# Nanobody variants against a Fulvivirga thioredoxin family protein

The surface covered by this nanobody comprised a stretch of β-strands and the neighbouring helices and loops of its target, a thioredoxin family protein from Fulvivirga. Binding was never measured, and every structure and outcome here came from a structure prediction model.

Target sequence: MSKFQELINGNKPVLVDFFSSIAGSGRSRDPLLNELKTEMGEKARIVRVNVDNNKHAAFTYGVNGVPTFILFKSGQVQWKHFGKTAKDEVSAILNQFV

Starting nanobody: QVQLVESGGGSVQAGGSLRLSCAASGVTGKIYKMGWFRQAPGKQREFVAAIRVSGGGTYYADSVKGRFTITRDNAKNTMYLQMDSLKPEDTAVYYCNADVYVRPGYIRVYWGQGTQVTVSS

Co-folded model of the target and the binder:
Amino acid sequence: MSKFQELINGNKPVLVDFFSSIAGSGRSRDPLLNELKTEMGEKARIVRVNVDNNKHAAFTYGVNGVPTFILFKSGQVQWKHFGKTAKDEVSAILNQFV
Amino acid sequence: QVQLVESGGGSVQAGGSLRLSCAASGVTGKIYKMGWFRQAPGKQREFVAAIRVSGGGTYYADSVKGRFTITRDNAKNTMYLQMDSLKPEDTAVYYCNADVYVRPGYIRVYWGQGTQVTVSS
Repeated sequence: MSKFQELINGNKPVLVDFFSSIAGSGRSRDPLLNELKTEMGEKARIVRVNVDNNKHAAFTYGVNGVPTFILFKSGQVQWKHFGKTAKDEVSAILNQFV
Repeated sequence: QVQLVESGGGSVQAGGSLRLSCAASGVTGKIYKMGWFRQAPGKQREFVAAIRVSGGGTYYADSVKGRFTITRDNAKNTMYLQMDSLKPEDTAVYYCNADVYVRPGYIRVYWGQGTQVTVSS
């Protein structure tokens, strides 16, 4: 089982921020993710995935552009969002799966 | 509240056929893709088949190509999986899902509770 599969198959919701160092805004979401990590604590996992180095995962989950959030619960996609979003919107969807 | 309900599972002998149904209710957005996944004991859930609602076609895992056929009845918001030439390796819980377009860039994915398919030698 890959490290990505181990990550998303846990008992917590996992928010994945798909980003690119080559295309798009790179680290512009770091402040938002840090706020989410603080707010959620141990209730959720929040990670970033560079699509430039993870093309199989990006293809598998239909990541057609960056930035893209994908929310997983028990290994299954529950929500996808391409483009800018507010922290409160992400927090609201995460809390549906804690 | 969107709900997906699978039906049509059961037990058959190898070489037999089953037809699964997945009915969607409570949909307030637009379904643009529906699909079937399966999970055998001790394995990860794996892709089986998908259908795009508006002209995008059908897609199958290599292990089921030529044996399974996915179709959709738009009027009833119901998707079907015809499973022919079943093998013991097809034994699993089968789940349907739906990708619901809520607004630009925003997709919710809903899952059914699953239906058991058992194929005996």

Residues are numbered sequentially along each chain, not by an antibody scheme. All changes were in the binder. Each variant was made from, and compared with, the best design so far, called the reference. The first reference was the starting nanobody, which the model could not place on the target with confidence.

## V109D

V109D, in CDR3, made the nanobody less likely to bind, by the model. A small hydrophobic side chain that suits β-strands gave way to a charged one that suits them poorly. Neither design had a reliable pose, so no contact could explain the result, and Val109 stayed.

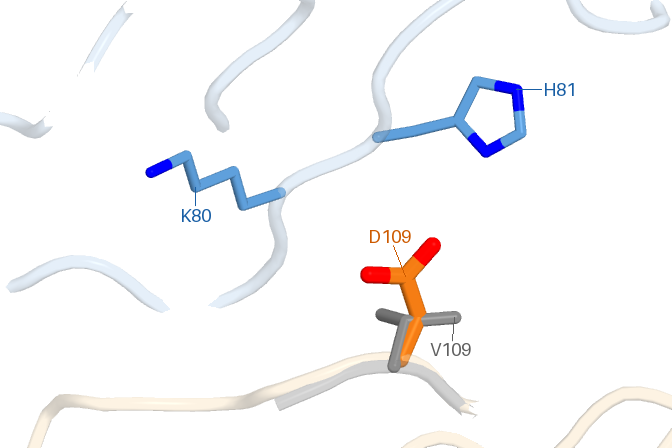
V109D near target Lys80 and His81, with the old binder laid onto the new pose (old side chain gray, new one orange, target residues blue). Throughout, dashed lines are the polar contacts of just the one model drawn; the discussion ignores those that don't recur across predictions.

## R108T + V109H

With R108T + V109H, the modelled interface deteriorated. The pair removed a positive charge from CDR3 and put a polar ring in place of the adjacent valine. The binder's placement remained uncertain, leaving the cause open, and neither change was kept.

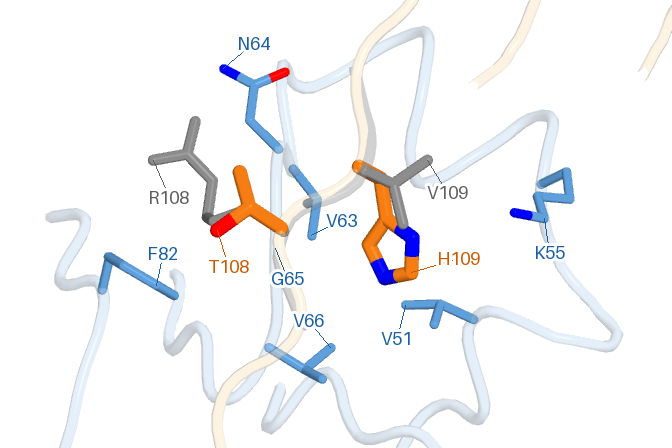
R108T + V109H, with the old binder laid onto the new pose, among target residues including Asn64, Val66 and Phe82.

## I107F + R108K

The CDR3 variant I107F + R108K was less likely to bind than the reference, by the model. It exchanged a branched aliphatic side chain for an aromatic one while preserving the positive charge next door. Again there was no trustworthy pose to interpret, and the starting nanobody remained the reference.

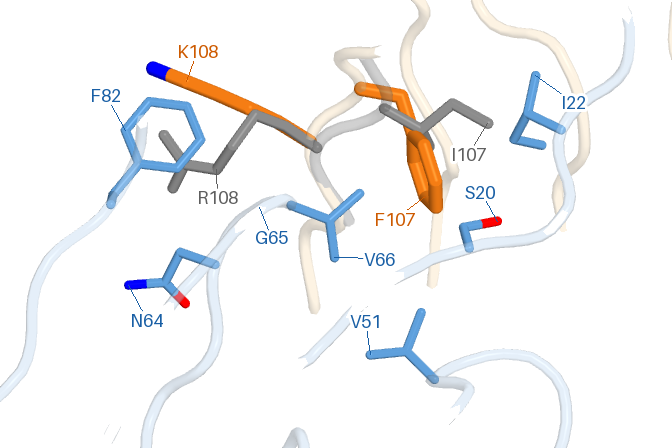
I107F + R108K, with the old binder laid onto the new pose, among target residues including Ile22, Val66 and Phe82.

## D99E

D99E improved the modelled interface greatly and became the reference. The nanobody now had a confident pose, in which Glu99, at the base of CDR3, formed a salt bridge with target Lys80. Aspartate and glutamate carry the same charge and differ by one methylene group, so the extra reach probably let the carboxylate meet the lysine.

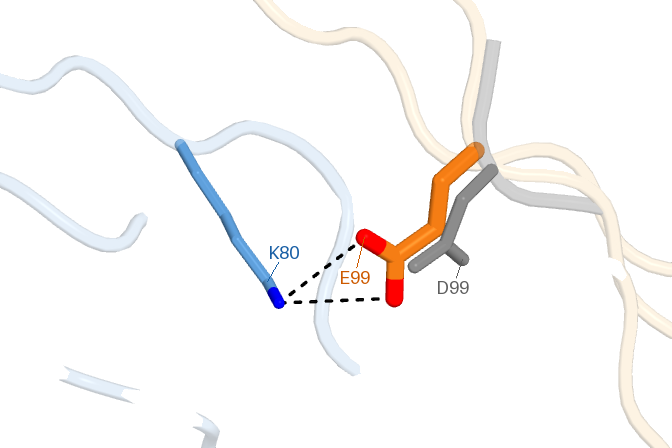
D99E beside target Lys80.

## R103D + I107S

R103D + I107S left the nanobody far less likely to bind, by the model, and was dropped. In the reference CDR3, Arg103 made a salt bridge with target Glu89, while Ile107 lay against target Lys80 and shared a backbone hydrogen bond with it. The variant could no longer be placed reliably. Aspartate might repel the glutamate, and serine offers little packing surface, but the two effects were not separated.

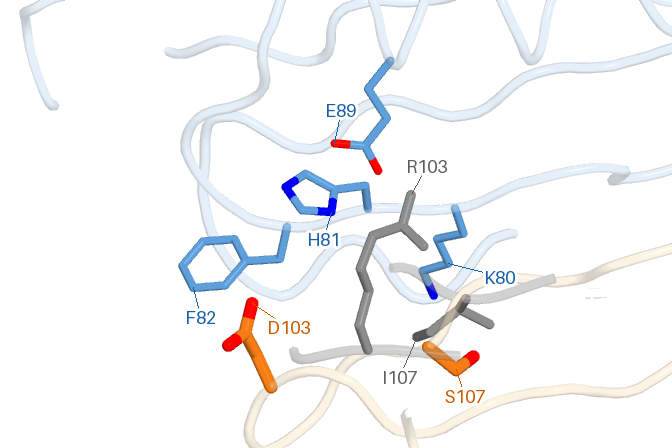
R103D + I107S with target Lys80, His81, Phe82 and Glu89.

## K33R + I107V

The modelled interface improved with K33R + I107V, and both changes were carried forward. In CDR1, Lys33 had made no consistent contact, whereas Arg33 hydrogen-bonded to the backbone of target Thr60 and Tyr61, although this put its charge near that of target Lys80. Val107 kept the backbone bond and packing with that lysine and also touched target Phe82.

Elsewhere, binder Tyr32 met target Phe82 and framework Gln44 met target Met1 and Asn9, while binder Arg108 lost its contacts with target Gln78 and Trp79. Arginine's ability to donate hydrogen bonds to several carbonyls may have helped, as may valine's compact fit, but neither change was tested alone.

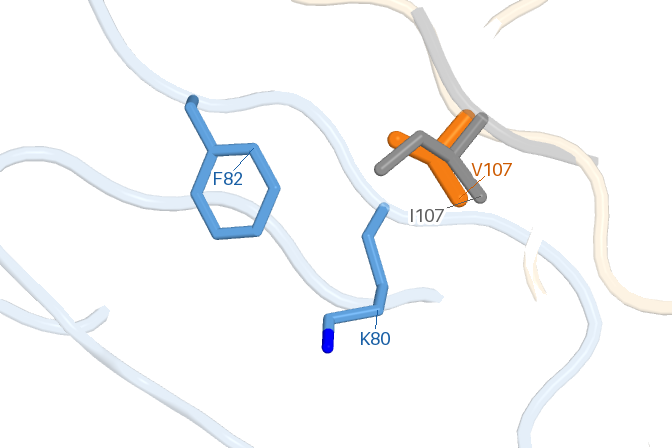
I107V with target Lys80 and Phe82.

## E99Y + G105T

E99Y + G105T caused a large deterioration of the modelled interface and was not kept. Tyr99 rested on target Val77 and Lys80 and hydrogen-bonded to the backbone of target Tyr61, but the salt bridge was gone. In CDR3, Thr105 preserved glycine's backbone bond to target Phe82 and added packing there.

Binder Tyr32 and Tyr59 lost touch with target Phe82 and Phe59, respectively, and binder Arg33 no longer sat near target Lys80. Losing the charge pair was a plausible cause, though the threonine could also have contributed.

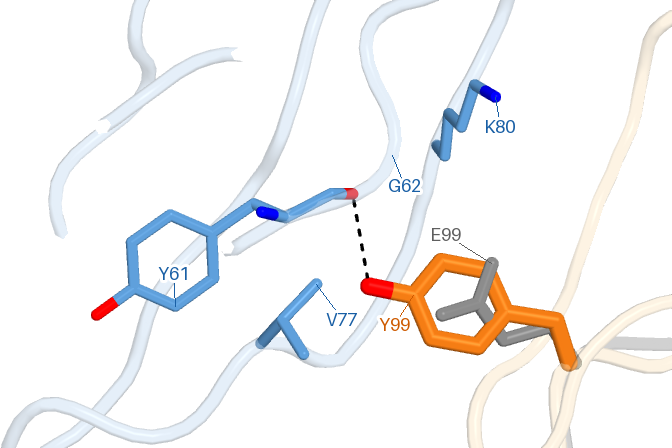
E99Y with target Tyr61, Gly62, Val77 and Lys80.

## V107M

By the model, V107M was much less likely to bind, so Val107 stayed. Methionine retained the backbone bond and packing with target Lys80 but not the contact with target Phe82. Binder Tyr32 and Tyr101 also came away from that ring, while binder Tyr106 gained a hydrogen bond to target Trp79. The longer, flexible side chain seemed to disturb a cluster around the phenylalanine that valine had supported.

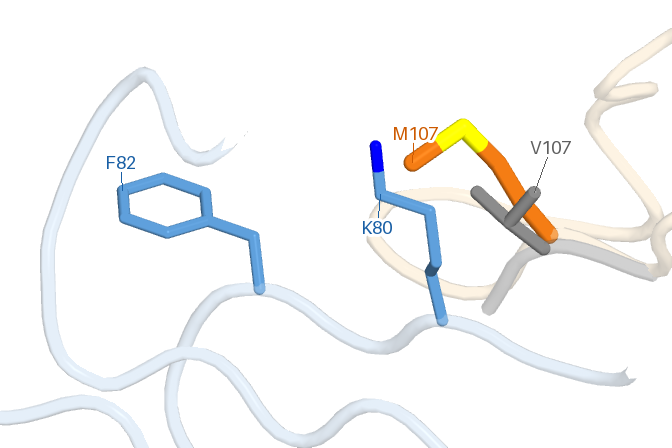
V107M with target Lys80 and Phe82.

## V109I

After V109I, the modelled interface deteriorated sharply, and the reference was unchanged. Like valine, Ile109 lay against target Val77 and Gln78, but it lacked the backbone hydrogen bond to the latter. Framework Trp111 lost its hold on target Gln76 and Val77, and binder Arg108 left target Ile93. New contacts from binder Arg33 to target Phe59 and Gly62 did not compensate. One extra carbon may have been enough to push the paired backbones apart.

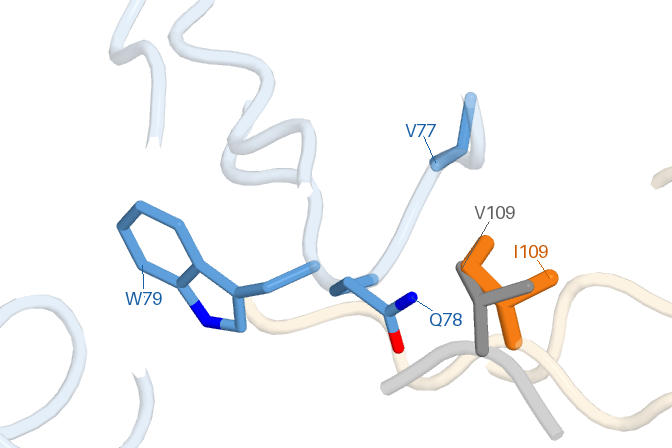
V109I with target Val77, Gln78 and Trp79.

## Y101W

Y101W left the modelled interface about level with the reference. Tyrosine and tryptophan at this CDR3 position both leaned on target Phe82, and the larger ring found no new partner. Either aromatic face apparently served, and Tyr101 was retained.

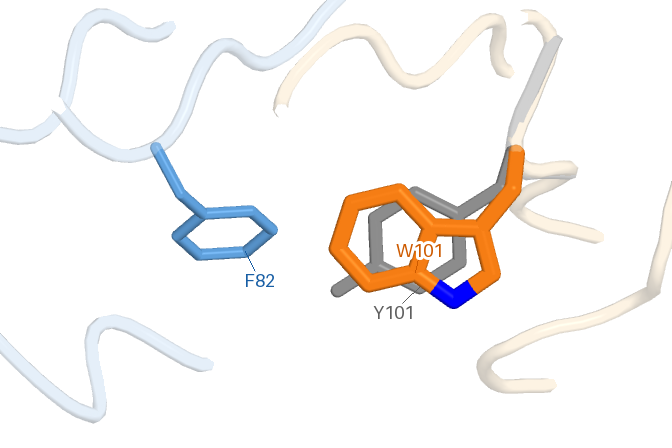
Y101W beside target Phe82.

## Y32H + V102L

Y32H + V102L made binding more likely, by the model, and the variant became the reference. In CDR1, His32 kept tyrosine's contact with target Phe82 but gave up its hydrogen bond to target Lys80. Neither valine nor leucine at CDR3 position 102 touched the target consistently. The contacts did not explain the gain, which could have come from either change.

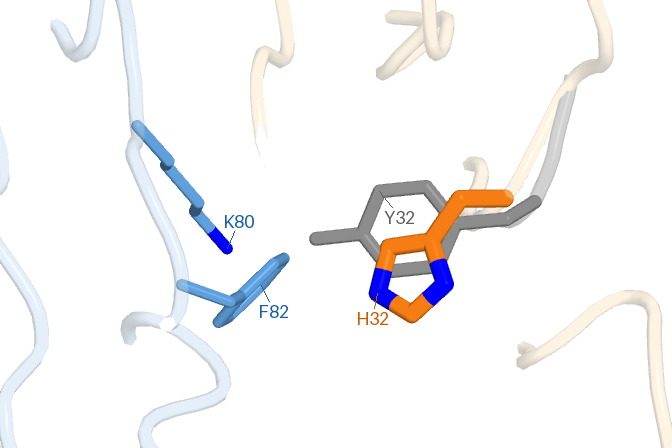
Y32H with target Lys80 and Phe82.

## Y106A

The modelled interface deteriorated with Y106A, which was discarded. Tyr106 in CDR3 had spanned target Trp79, His81 and Glu89, whereas alanine reached only the histidine. Binder His32, Tyr101 and Val107 all lost contact with target Phe82, suggesting that the tyrosine also helped position its neighbours. The decline came despite new contacts from framework Phe47 to target Phe59 and from binder Arg108 to target Gln96 and Phe97.

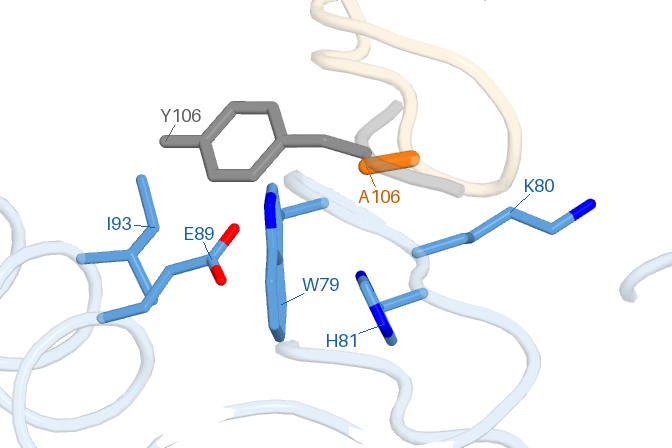
Y106A with target Trp79, Lys80, His81, Glu89 and Ile93.

## G105N

G105N improved the modelled interface and was carried forward. Asn105 kept the backbone hydrogen bond to target Phe82 and also packed against that residue, and binder Arg108 gained a hydrogen bond to target Gln96. Asparagine tolerates some of the backbone angles that glycine adopts in turns, so it may have added contact surface without straining the loop.

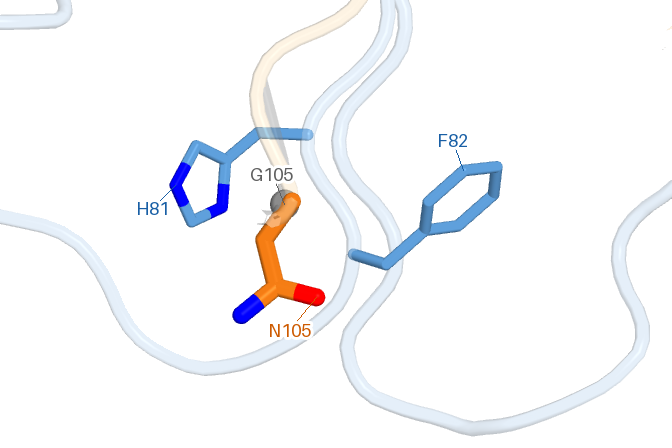
G105N with target His81 and Phe82.

## Y106F + V107A

The variant Y106F + V107A was far less likely to bind, by the model, and was set aside. Lacking the hydroxyl, Phe106 still touched target Trp79 but no longer His81 or Glu89. Ala107 held the backbone bond to target Lys80 while losing the packing on both that residue and target Phe82. Backbone pairing thus appeared to need side-chain support, although each change's share of the loss was unknown.

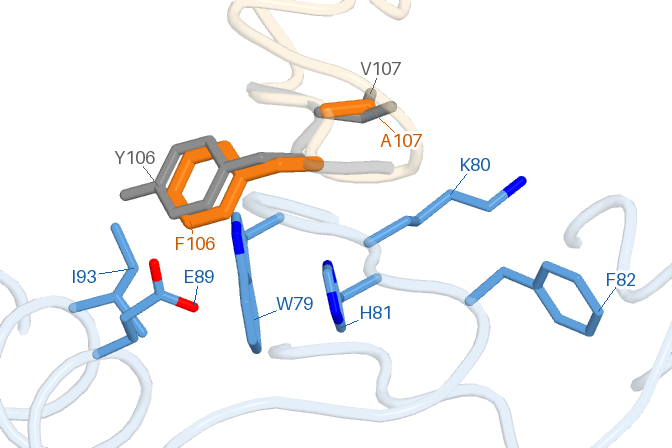
Y106F + V107A among target residues including Trp79, Lys80, His81, Phe82 and Glu89.

## N105W + R108Q

With N105W + R108Q, the modelled interface deteriorated greatly, and the reference stood. Trp105 made the same kinds of contact with target Phe82 as asparagine had. Binder Arg108 had lain along target Trp79 and Ile93 and hydrogen-bonded to target Gln96, and Gln108 traded all of this for a bond to the backbone of target Gln78. The shorter side chain probably could not reach the helix, but a cost from the bulky tryptophan could not be excluded.

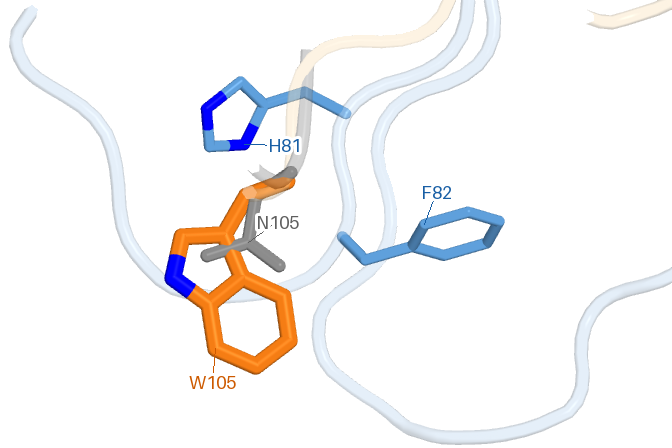
N105W with target His81 and Phe82.

## Y106W

Y106W made the nanobody less likely to bind, by the model, so tyrosine stayed. Trp106 covered the same target residues, Trp79, His81 and Glu89, but binder Arg108 lost its contact with target Ile93. The larger ring may have crowded the arginine, which shared target Trp79 with it.

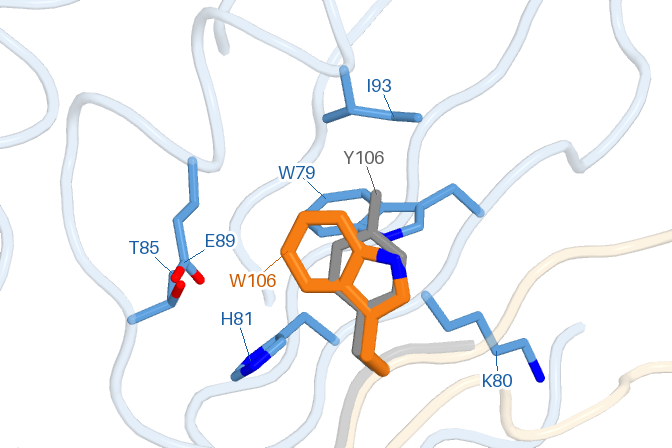
Y106W among target residues including Trp79, His81, Glu89 and Ile93.

## E99A

E99A made binding far less likely, by the model, and was not adopted. Alanine could offer neither glutamate's salt bridge to target Lys80 nor its length for packing, and the model no longer settled on a pose. Together with the aspartate and tyrosine variants, this suggested that the position needed both negative charge and sufficient reach.

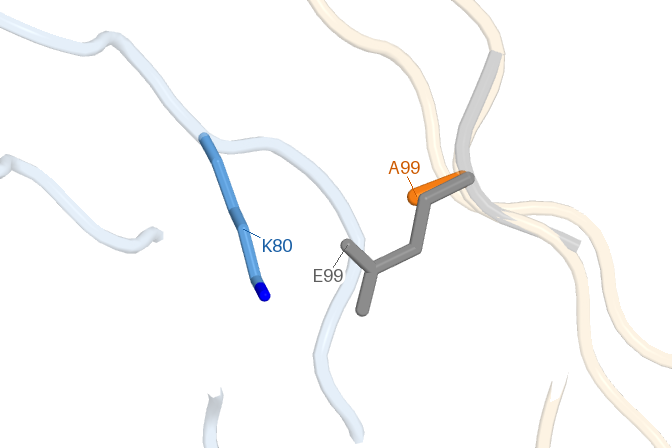
E99A beside target Lys80, with the variant laid onto the earlier design's pose.

## H32D + N105G

H32D + N105G led the modelled interface to deteriorate, and neither change was kept. Asp32 made no lasting target contact, and Gly105 retained only its backbone bond to target Phe82. Binder Tyr101 and Val107 also left that ring, and binder Arg108 lost its bond to target Gln96. The return to glycine probably undid the earlier gain from asparagine, and a carboxylate, a poor partner for an aromatic face, may have added to the loss.

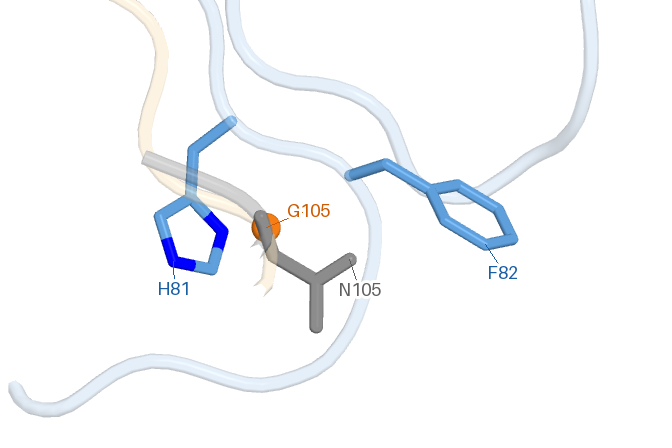
N105G with target His81 and Phe82.

## Y32H + K33R + D99E + V102L + G105N + I107V

The best design overall carried these six changes. It had a confidently predicted interface and was far more likely to bind than the starting nanobody, by the model.

Final sequence: QVQLVESGGGSVQAGGSLRLSCAASGVTGKIHRMGWFRQAPGKQREFVAAIRVSGGGTYYADSVKGRFTITRDNAKNTMYLQMDSLKPEDTAVYYCNAEVYLRPNYVRVYWGQGTQVTVSS

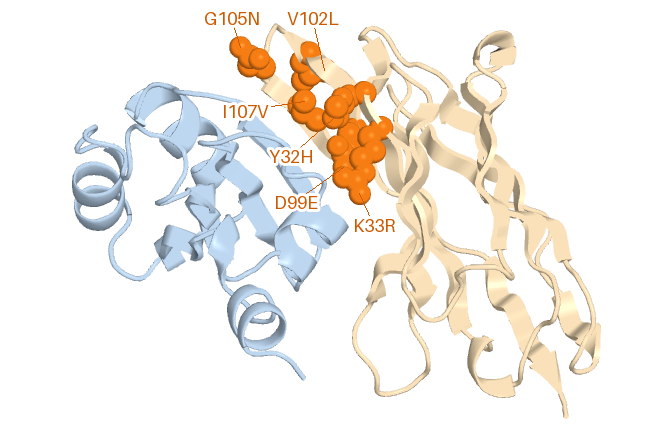
The whole final complex, with the target pale blue, the binder pale orange and the side chains that differ from the start as orange spheres.

## What the predictions favored

The predictions favored a CDR3 running along the target's strand, with binder positions 105, 107 and 109 making backbone hydrogen bonds to target Phe82, Lys80 and Gln78, respectively. The clearest side-chain preference was glutamate at binder position 99, long enough to pair with target Lys80. Compact valines suited positions 107 and 109, and asparagine did better than glycine at 105.

Target Phe82 gathered binder His32, Tyr101, Asn105 and Val107 around it, with tryptophan tolerated at 101. Binder position 106 did best with tyrosine, spanning target Trp79, His81 and Glu89. Long arginines at binder positions 103 and 108 reached target Glu89 and Gln96, though neither was changed alone. Binder Arg33 bonded to the backbone of target Thr60 and Tyr61, and untested contacts from CDR2 Tyr59 and framework Phe37, Gln44, Arg45, Phe47 and Trp111 completed the interface.

The predictions argued against shortening or neutralizing binder Glu99, replacing the valines with methionine at 107 or isoleucine at 109, and shrinking or enlarging Tyr106. They also disfavored variants that thinned the packing around target Phe82, even when new contacts appeared elsewhere.